# An antibody Fv against the mRNA interferase RelE

RelE is a bacterial toxin that cleaves messenger RNA.

Target sequence: MSYRINIEKTAVKKLKKLPQLEQKRIGKKLRELEQNPRPRDCKKLKGETNLYRIRSGNYRVIYSIQDAELIVLVIRVGHRSSIYE

Starting Fv: VH: EVQLVESGGGLVQPGGSLRLSCAASGLTLRYNDMSWVRQAPGKGLEWVSVFLSNGDINNADSVKGRFTISRDNSKNTLYLQMNSLRAEDTAVYYCARNSVTIGFDVWGQGTTVTVSS VL: DIQMTQSPSSLSASVGDRVTITCRASQSDSSWLNWYQQKPGKAPKLLIYADDTLQSGVPSRFSGSGSGTDFTLTISSLQPEDFAIYYCQESNFVLGRFTFGPGTKVDIK

Modelled complex:
Amino acid sequence: MSYRINIEKTAVKKLKKLPQLEQKRIGKKLRELEQNPRPRDCKKLKGETNLYRIRSGNYRVIYSIQDAELIVLVIRVGHRSSIYE
Amino acid sequence: EVQLVESGGGLVQPGGSLRLSCAASGLTLRYNDMSWVRQAPGKGLEWVSVFLSNGDINNADSVKGRFTISRDNSKNTLYLQMNSLRAEDTAVYYCARNSVTIGFDVWGQGTTVTVSS
Amino acid sequence: DIQMTQSPSSLSASVGDRVTITCRASQSDSSWLNWYQQKPGKAPKLLIYADDTLQSGVPSRFSGSGSGTDFTLTISSLQPEDFAIYYCQESNFVLGRFTFGPGTKVDIK
Repeated sequence: MSYRINIEKTAVKKLKKLPQLEQKRIGKKLRELEQNPRPRDCKKLKGETNLYRIRSGNYRVIYSIQDAELIVLVIRVGHRSSIYE
Repeated sequence: EVQLVESGGGLVQPGGSLRLSCAASGLTLRYNDMSWVRQAPGKGLEWVSVFLSNGDINNADSVKGRFTISRDNSKNTLYLQMNSLRAEDTAVYYCARNSVTIGFDVWGQGTTVTVSS
Repeated sequence: DIQMTQSPSSLSASVGDRVTITCRASQSDSSWLNWYQQKPGKAPKLLIYADDTLQSGVPSRFSGSGSGTDFTLTISSLQPEDFAIYYCQESNFVLGRFTFGPGTKVDIK
């Protein structure tokens, strides 16, 4: 069962500012979410929504899972020191 | 069952306008990236325009400023408004669901646009 | 923008042959490569996505490989239903833009 990856506008803007190597590394992580949106290295974030976090080097990707639609929605991308602000 | 059904194709003179529709069933357009892809007679595939689920729109350079993609979520319908049509816009126009990571996995059967004097 | 080429532009082959089609992007960027099959009068059908992942319902004789700028579609043992035109297609996941290759026609020898 394969999920599609959608990326919110603010996350796209952050991705565009990263070096292409980091963009590709994040892309590989997102590709893995297509097959398994809840991998072992993800962390479910507390709150009212189904928010999860994965790591790519010093960067973090915050996403939600819409199981009924088979969608992973990437909400934020950022450096580990600033992602939760 | 997922289906995309295009309509609105026809014969139009150069400089004219035409509006294509794509009715979707079995998927919700609001949550999906949707594109128009065209194929001129005897030629290859050419991506035309995308309406991303996040609301962003991107157009191929060949149609920028002339074509406008739009979406009506209440009707679950995608549109392509084509203005200032040229002979080279003659093609079969496909509506397709796409994802930047999966590609174009659902296609309609296409609607034909002919731009001729 | 990315330019895509495919080689060969056409080929003739017999049932049972191993067929290899190549696709080249003009530069390496934040993108994924997909492969499609198209038969006359029909919409394209997705075969391979994300460089090398087989789409559900596609026979295992199809495989994708490659990275960077050079990619290959392989049909390990050509079947009668495989005579078609094959397109590669690049998706830039950051920019939300897409580019098709010019296609490779596979004909019956």

The site combined a strand, running from Arg4 to Ile7, with a helical face. There the nonpolar Leu15, Ile26, Gly27 and Leu30 lay among polar residues such as Gln23, Lys24, Arg31 and Glu34.

All structures and effects on binding described here were computed predictions, not measurements. Each variant was made from the best design so far, called the working design, and compared with it. Numbering is sequential along each chain, and residues without a heavy-chain or light-chain label belong to RelE.

## Heavy-chain N54F/R97N/V100T

Heavy-chain Asn54 hydrogen-bonded to the Ile7 backbone and rested against Glu8 and Lys9. Heavy-chain Arg97 lay against the like-charged Arg4, and heavy-chain Val100 grazed Ile5. In the computational screen, N54F/R97N/V100T was predicted to weaken binding greatly. No reliable pose emerged, but phenylalanine cannot supply asparagine's hydrogen bond, a loss that may have outweighed any relief of repulsion.

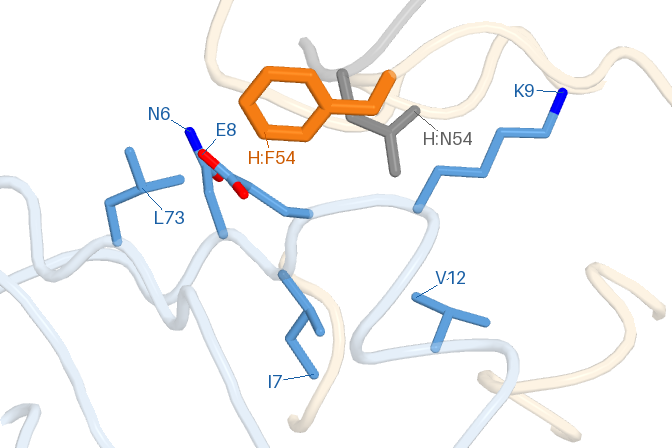
Heavy-chain N54F beside RelE Ile7, Glu8 and Lys9, with the old side chain gray, the new one orange and target residues blue. Only one of the repeated predictions is pictured each time, with dashes for its possible hydrogen bonds; a bond that most other predictions lack is treated as absent in the text.

## Light-chain S31T/F93Y/L95F

Light-chain Ser31 made a backbone hydrogen bond to Lys24, light-chain Phe93 lay against Ile7, Gln23 and Gly27, and light-chain Leu95 brushed Lys16. With S31T/F93Y/L95F, the predicted hold on RelE became much looser. The complex could not be modelled with confidence. Placing a tyrosine hydroxyl against a largely nonpolar patch was one possible cost.

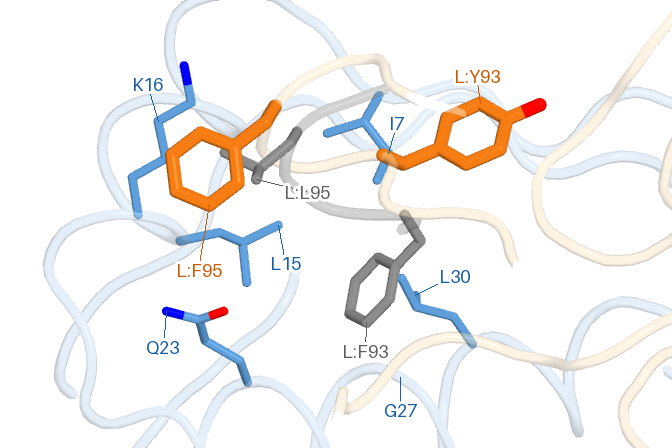
Light-chain F93Y/L95F, overlaid on the earlier design's pose, near RelE Ile7, Lys16 and Gly27.

## Light-chain W32F/D51E

In CDR-L1, light-chain Trp32 covered Gly27, Lys28 and Arg31, while light-chain Asp51 had no lasting contact. The pair W32F/D51E was computed to be favorable for binding and entered the working design. The phenylalanine kept Gly27 and Lys28, the glutamate found no steady partner, and heavy-chain Asn32 lost its hydrogen bond to Arg4. These contacts did not explain the gain.

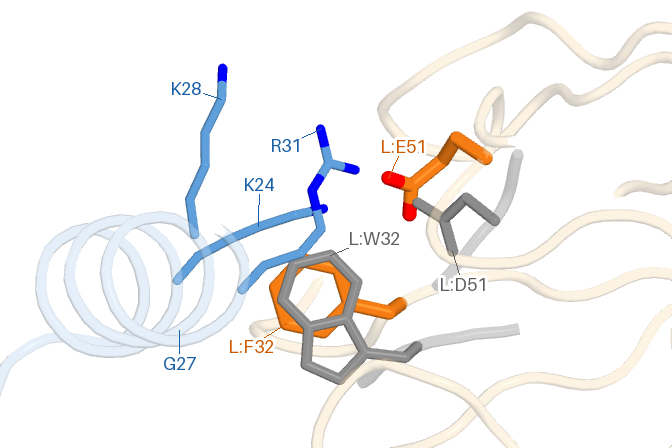
Light-chain W32F/D51E with RelE Gly27, Lys28 and Arg31.

## Heavy-chain S53I and light-chain S30R/F93L

Heavy-chain Ser53 hydrogen-bonded to Asn6 and light-chain Ser30 to Gln23, while light-chain Phe93 met Ile7 and Gly27. After the three mutations, predicted binding deteriorated. Both serine bonds disappeared, as did the backbone bond from heavy-chain Tyr31 to Asn6. The leucine only skimmed the nonpolar patch, suggesting that it was too small to fill it.

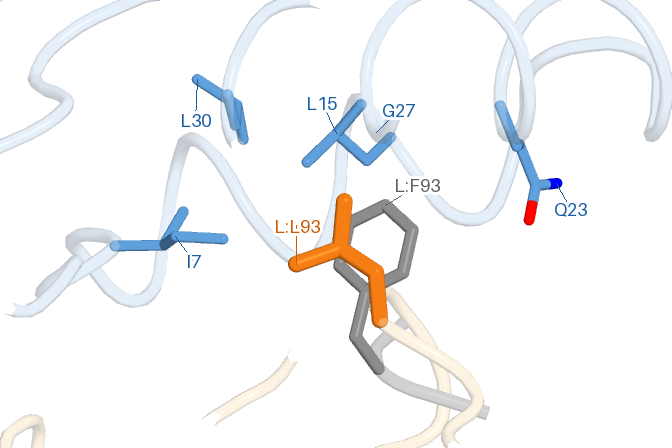
Light-chain F93L facing RelE Ile7, Gly27 and Leu30.

## Heavy-chain S53M/N54S/D105S

Heavy-chain Ser53 and Asn54 bonded to the target strand at Asn6 and Ile7, and heavy-chain Asp105 formed a salt bridge with Arg4. S53M/N54S/D105S was predicted to leave binding about unchanged and was not kept. Those polar links were lost, but the methionine lay along Arg4 and Asn6, and heavy-chain Asn32 regained its bond to Arg4, perhaps in compensation.

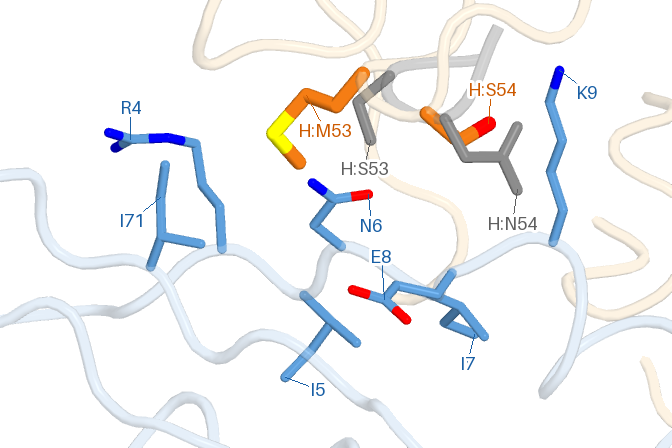
Heavy-chain S53M/N54S alongside RelE Arg4, Asn6, Ile7 and Lys9.

## Heavy-chain I102L and light-chain S31Y/F32Y

Heavy-chain Ile102 rested on Glu34, light-chain Ser31 bonded to Lys24, and light-chain Phe32 covered Gly27 and Lys28. With these mutations, the modelled hold was far looser. The leucine made only glancing contacts. The tyrosines bonded to Gln23 and the Gly27 backbone, but light-chain Ser30 and Val94 lost touch with Gln23. New bonds apparently failed to repay the disturbed packing.

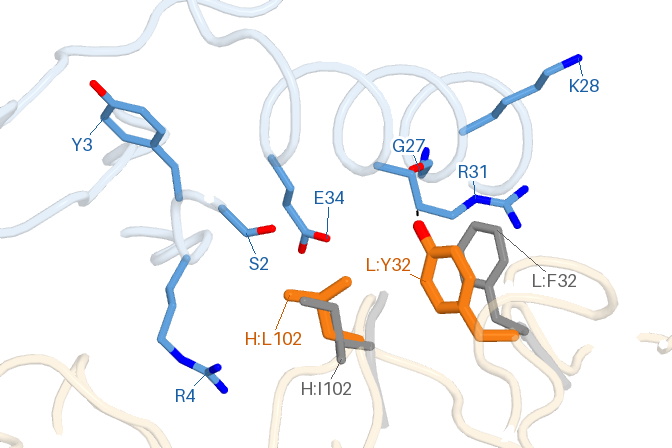
Light-chain F32Y and heavy-chain I102L with RelE Gly27, Arg31 and Glu34.

## Heavy-chain T101K and light-chain A50E/V94Y

Heavy-chain Thr101 hydrogen-bonded to Glu34 and, like light-chain Ala50, lay against Arg31. Light-chain Val94 sat among Leu15, Lys16 and Gln23. The combination was computed to be strongly unfavorable. No dependable pose was found. Each mutation enlarged a residue already in close contact, so crowding was a plausible cause.

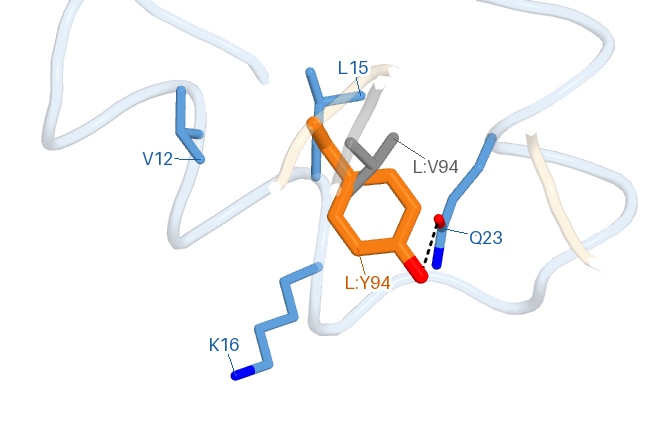
Light-chain V94Y among RelE Leu15, Lys16 and Gln23.

## Heavy-chain D105G and light-chain S31K/F32L

Heavy-chain Asp105 paired with Arg4, while light-chain Ser31 and Phe32 engaged Lys24, Gly27 and Lys28. After their replacement, predicted binding deteriorated sharply. The Arg4 salt bridge vanished, the lysine reached Gln20 and Gln23, and light-chain Ser30 lost Gln23. The leucine kept only Lys28, possibly because a flat ring better covers the helix surface at a glycine.

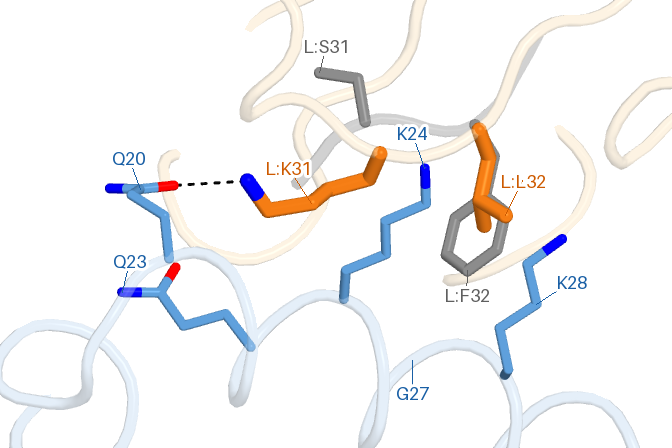
Light-chain S31K/F32L beside RelE Gln20, Gln23, Gly27 and Lys28.

## Heavy-chain G55F and light-chain D29R

Heavy-chain Gly55 grazed Lys9, and light-chain Asp29 grazed Gln20 and Lys24. With G55F and D29R, the expected hold was neither tighter nor looser, and the working design stood. The phenylalanine stayed peripheral, and light-chain Arg29 bonded to Lys24 through its backbone. Neither new side chain gripped the target, which probably explained the tolerance.

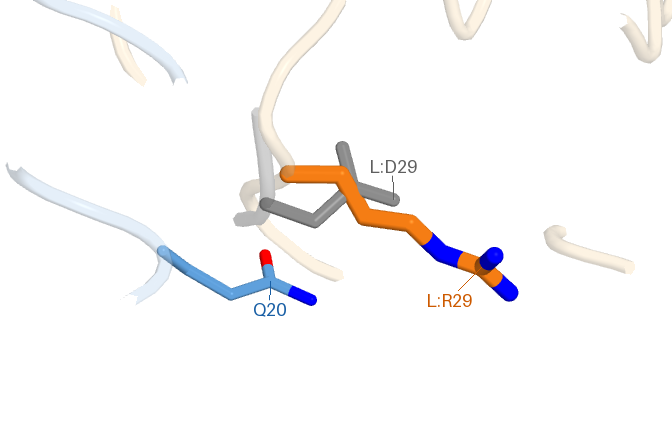
Light-chain D29R near RelE Gln20.

## Heavy-chain Y31F/S53D and light-chain S28Q

Heavy-chain Tyr31 leaned on Glu69 and Ile71 and, like heavy-chain Ser53, bonded to Asn6. Light-chain Ser28 scarcely reached Gln20. The mutations were predicted to weaken binding greatly. The pose was uncertain, though an aspartate introduced near the acidic Glu69 may have been poorly accommodated.

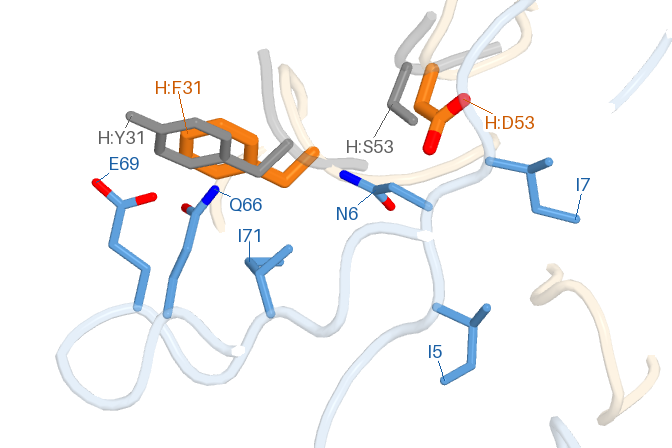
Heavy-chain Y31F/S53D with RelE Asn6, Glu69 and Ile71.

## Light-chain S28R/T53S

Light-chain Ser28 and Thr53 made marginal contact with Gln20 and Arg31, respectively. S28R/T53S had essentially no computed effect on binding and was not carried forward. The arginine remained at the rim, and the serine hydrogen-bonded to Arg31. That gain may have been offset by heavy-chain Val100 losing its packing against Ile5.

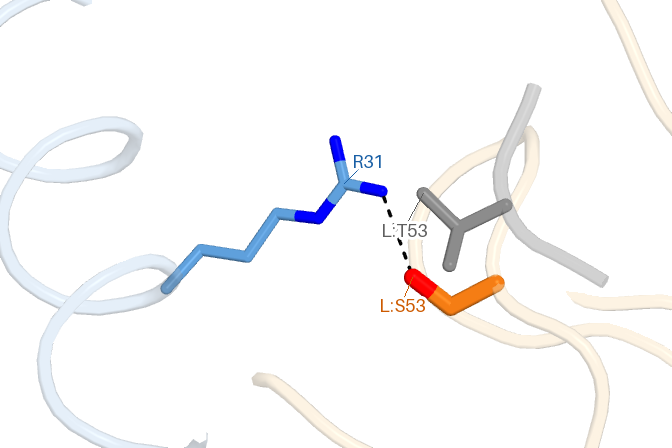
Light-chain T53S beside RelE Arg31.

## Heavy-chain N32F/N54M/G55L

Heavy-chain Asn54 bonded to the Ile7 backbone, while heavy-chain Asn32 and Gly55 brushed Arg4 and Lys9. After N32F/N54M/G55L, modelled binding deteriorated severely. The phenylalanine met Arg4 and the methionine met Glu8 and Leu73, but the Ile7 bond was gone, along with the salt bridge from heavy-chain Asp56 to Lys9. Nonpolar contact seemed a poor substitute here.

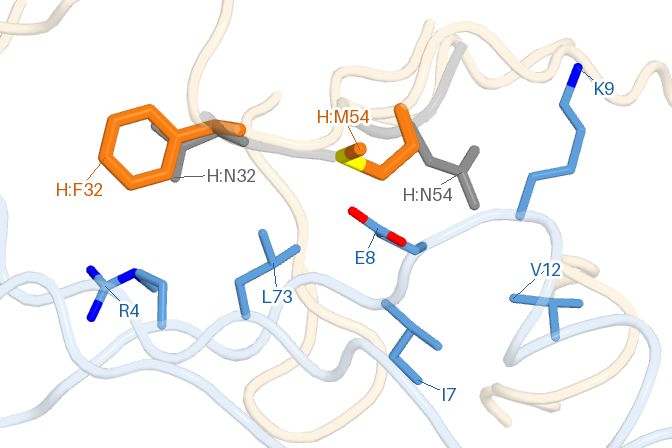
Heavy-chain N32F/N54M with RelE Arg4, Ile7, Glu8 and Leu73.

## Heavy-chain R97W and light-chain F32Y/V94L

Heavy-chain Arg97 sat near Arg4, light-chain Phe32 covered Gly27 and Lys28, and light-chain Val94 touched Leu15, Lys16 and Gln23. With these mutations, the predicted hold became much looser. The tryptophan lay against Arg4, the tyrosine bonded to the helix backbone, and the leucine kept valine's partners. The contacts offered no clear cause, although both variants containing light-chain F32Y had fared badly.

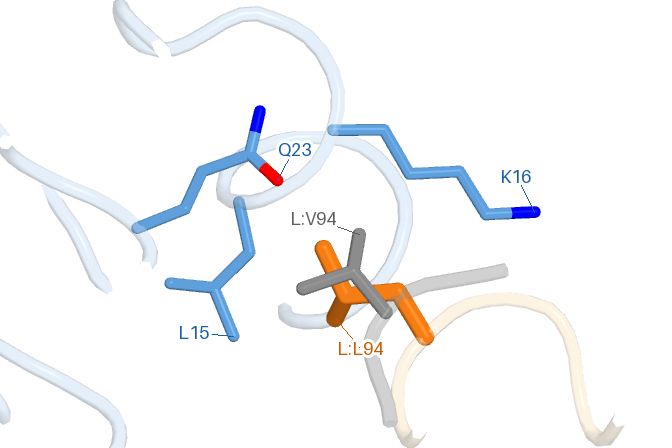
Light-chain V94L against RelE Leu15, Lys16 and Gln23.

## Heavy-chain N54V and light-chain S30T/Y49L

Heavy-chain Asn54 and light-chain Ser30 hydrogen-bonded to Ile7 and Gln23, and light-chain Tyr49, in the framework, grazed Gln35. This set was computed to be highly unfavorable. All three new residues made only faint contact, and light-chain Ser31 lost its bond to Lys24. Losing hydrogen bonds on both strand and helix probably contributed.

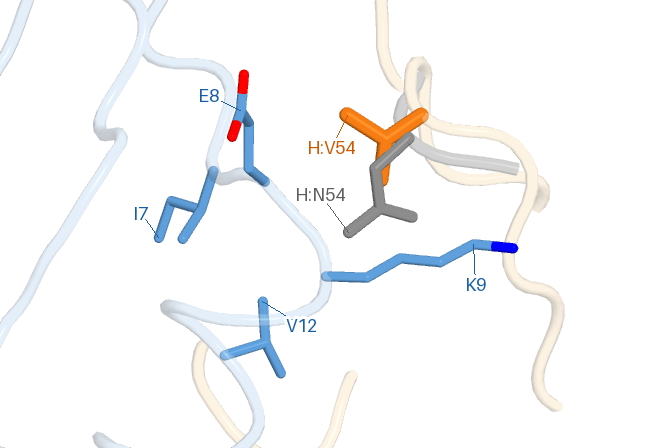
Heavy-chain N54V near RelE Ile7, Glu8 and Lys9.

## Heavy-chain I102R and light-chain D29S/S30A

In CDR-H3, heavy-chain Ile102 offered a nonpolar side chain to the acidic Glu34. Light-chain Asp29 skimmed Gln20 and Lys24, and light-chain Ser30 bonded to Gln23. After I102R and D29S/S30A, predicted binding improved, and this variant became the working design. The arginine formed a salt bridge with Glu34 and a hydrogen bond to Ser2. The new serine stayed peripheral, and the alanine rested on Gln23 without a bond. Charge pairing was a likely benefit, though it was not tested alone.

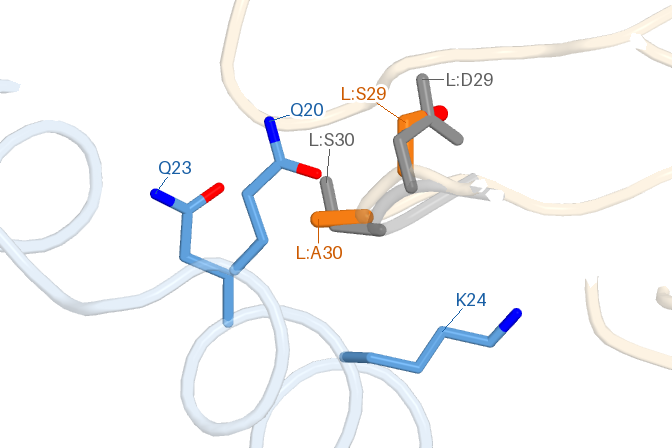
Light-chain D29S/S30A beside RelE Gln20, Gln23 and Lys24.

## Heavy-chain S53A and light-chain E51A/F93W

Heavy-chain Ser53 bonded to Asn6, light-chain Glu51 hardly reached Lys24 and Arg31, and light-chain Phe93, in CDR-L3, met Ile7 and Gly27. With these mutations, the modelled hold was tighter, and all three were kept. The alanines made little or no contact, whereas the tryptophan spanned Ile7, Leu15, Ile26, Gly27 and Leu30. Its larger ring probably filled the nonpolar patch between strand and helices more completely, although the alanines may also have helped.

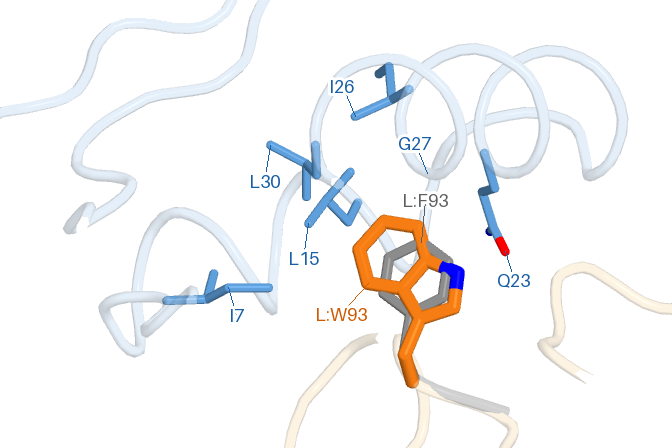
Light-chain F93W with RelE Ile7, Leu15, Ile26, Gly27 and Leu30.

## Heavy-chain R102I and light-chain A30S

Heavy-chain Arg102 engaged Ser2 and Glu34, and light-chain Ala30 lay against Gln23 and Lys24. Restoring the starting residues through R102I and A30S was predicted to weaken binding, so the working design stood. The isoleucine touched Glu34 with neither polar link, and the serine kept only Gln23. This supported the value of the arginine and alanine as a pair without separating their shares.

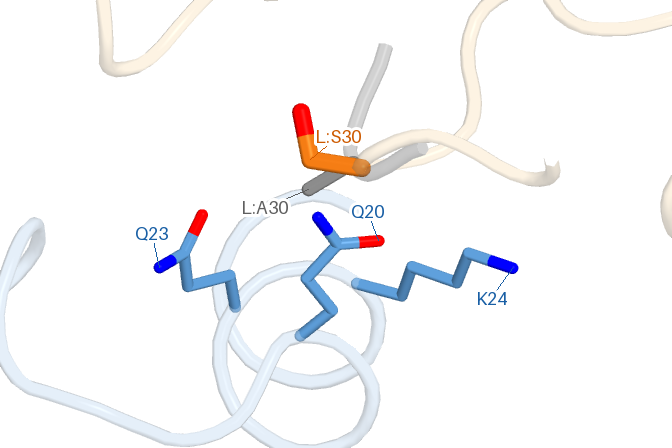
Light-chain A30S near RelE Gln23 and Lys24.

## The final design

The best design carried heavy-chain S53A/I102R and light-chain D29S/S30A/W32F/D51A/F93W. It was predicted to bind far better than the starting Fv, and its interface was modelled with confidence.

Final sequence: VH: EVQLVESGGGLVQPGGSLRLSCAASGLTLRYNDMSWVRQAPGKGLEWVSVFLANGDINNADSVKGRFTISRDNSKNTLYLQMNSLRAEDTAVYYCARNSVTRGFDVWGQGTTVTVSS VL: DIQMTQSPSSLSASVGDRVTITCRASQSSASFLNWYQQKPGKAPKLLIYAADTLQSGVPSRFSGSGSGTDFTLTISSLQPEDFAIYYCQESNWVLGRFTFGPGTKVDIK

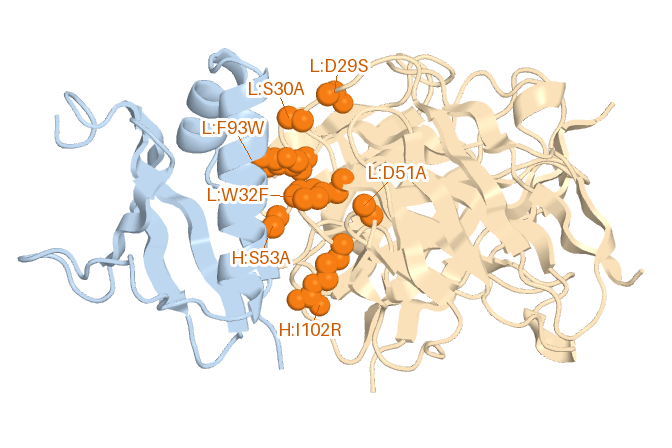
The final complex, with RelE pale blue, the Fv pale orange and side chains that differ from the start as orange spheres.

## What RelE asked of a binder

Because mutations came in groups, preferences at single positions remained inferences. At the center, the predictions favored a large aromatic residue, light-chain Trp93, on the patch formed by Ile7, Leu15, Ile26, Gly27 and Leu30. Around it they favored modest nonpolar side chains: light-chain Phe32 over Gly27, light-chain Val94 by Leu15 and Lys16, and light-chain Ala30 against Gln23 and Lys24.

At the edges they favored polar complementarity. Heavy-chain Arg102 and Thr101 engaged Glu34, and light-chain Asp52 paired with Arg31. Heavy-chain Tyr31 and Asn54 hydrogen-bonded to the strand at Asn6 and Ile7.

The predictions disfavored every variant with a nonpolar residue at heavy-chain position 54, though one with serine was tolerated. They also disfavored variants with leucine or tyrosine at light-chain position 32 or 93, or with larger residues at light-chain position 31 or 94. Added bulk at the rim, at heavy-chain position 55 or light-chain positions 28 and 29, brought no predicted gain.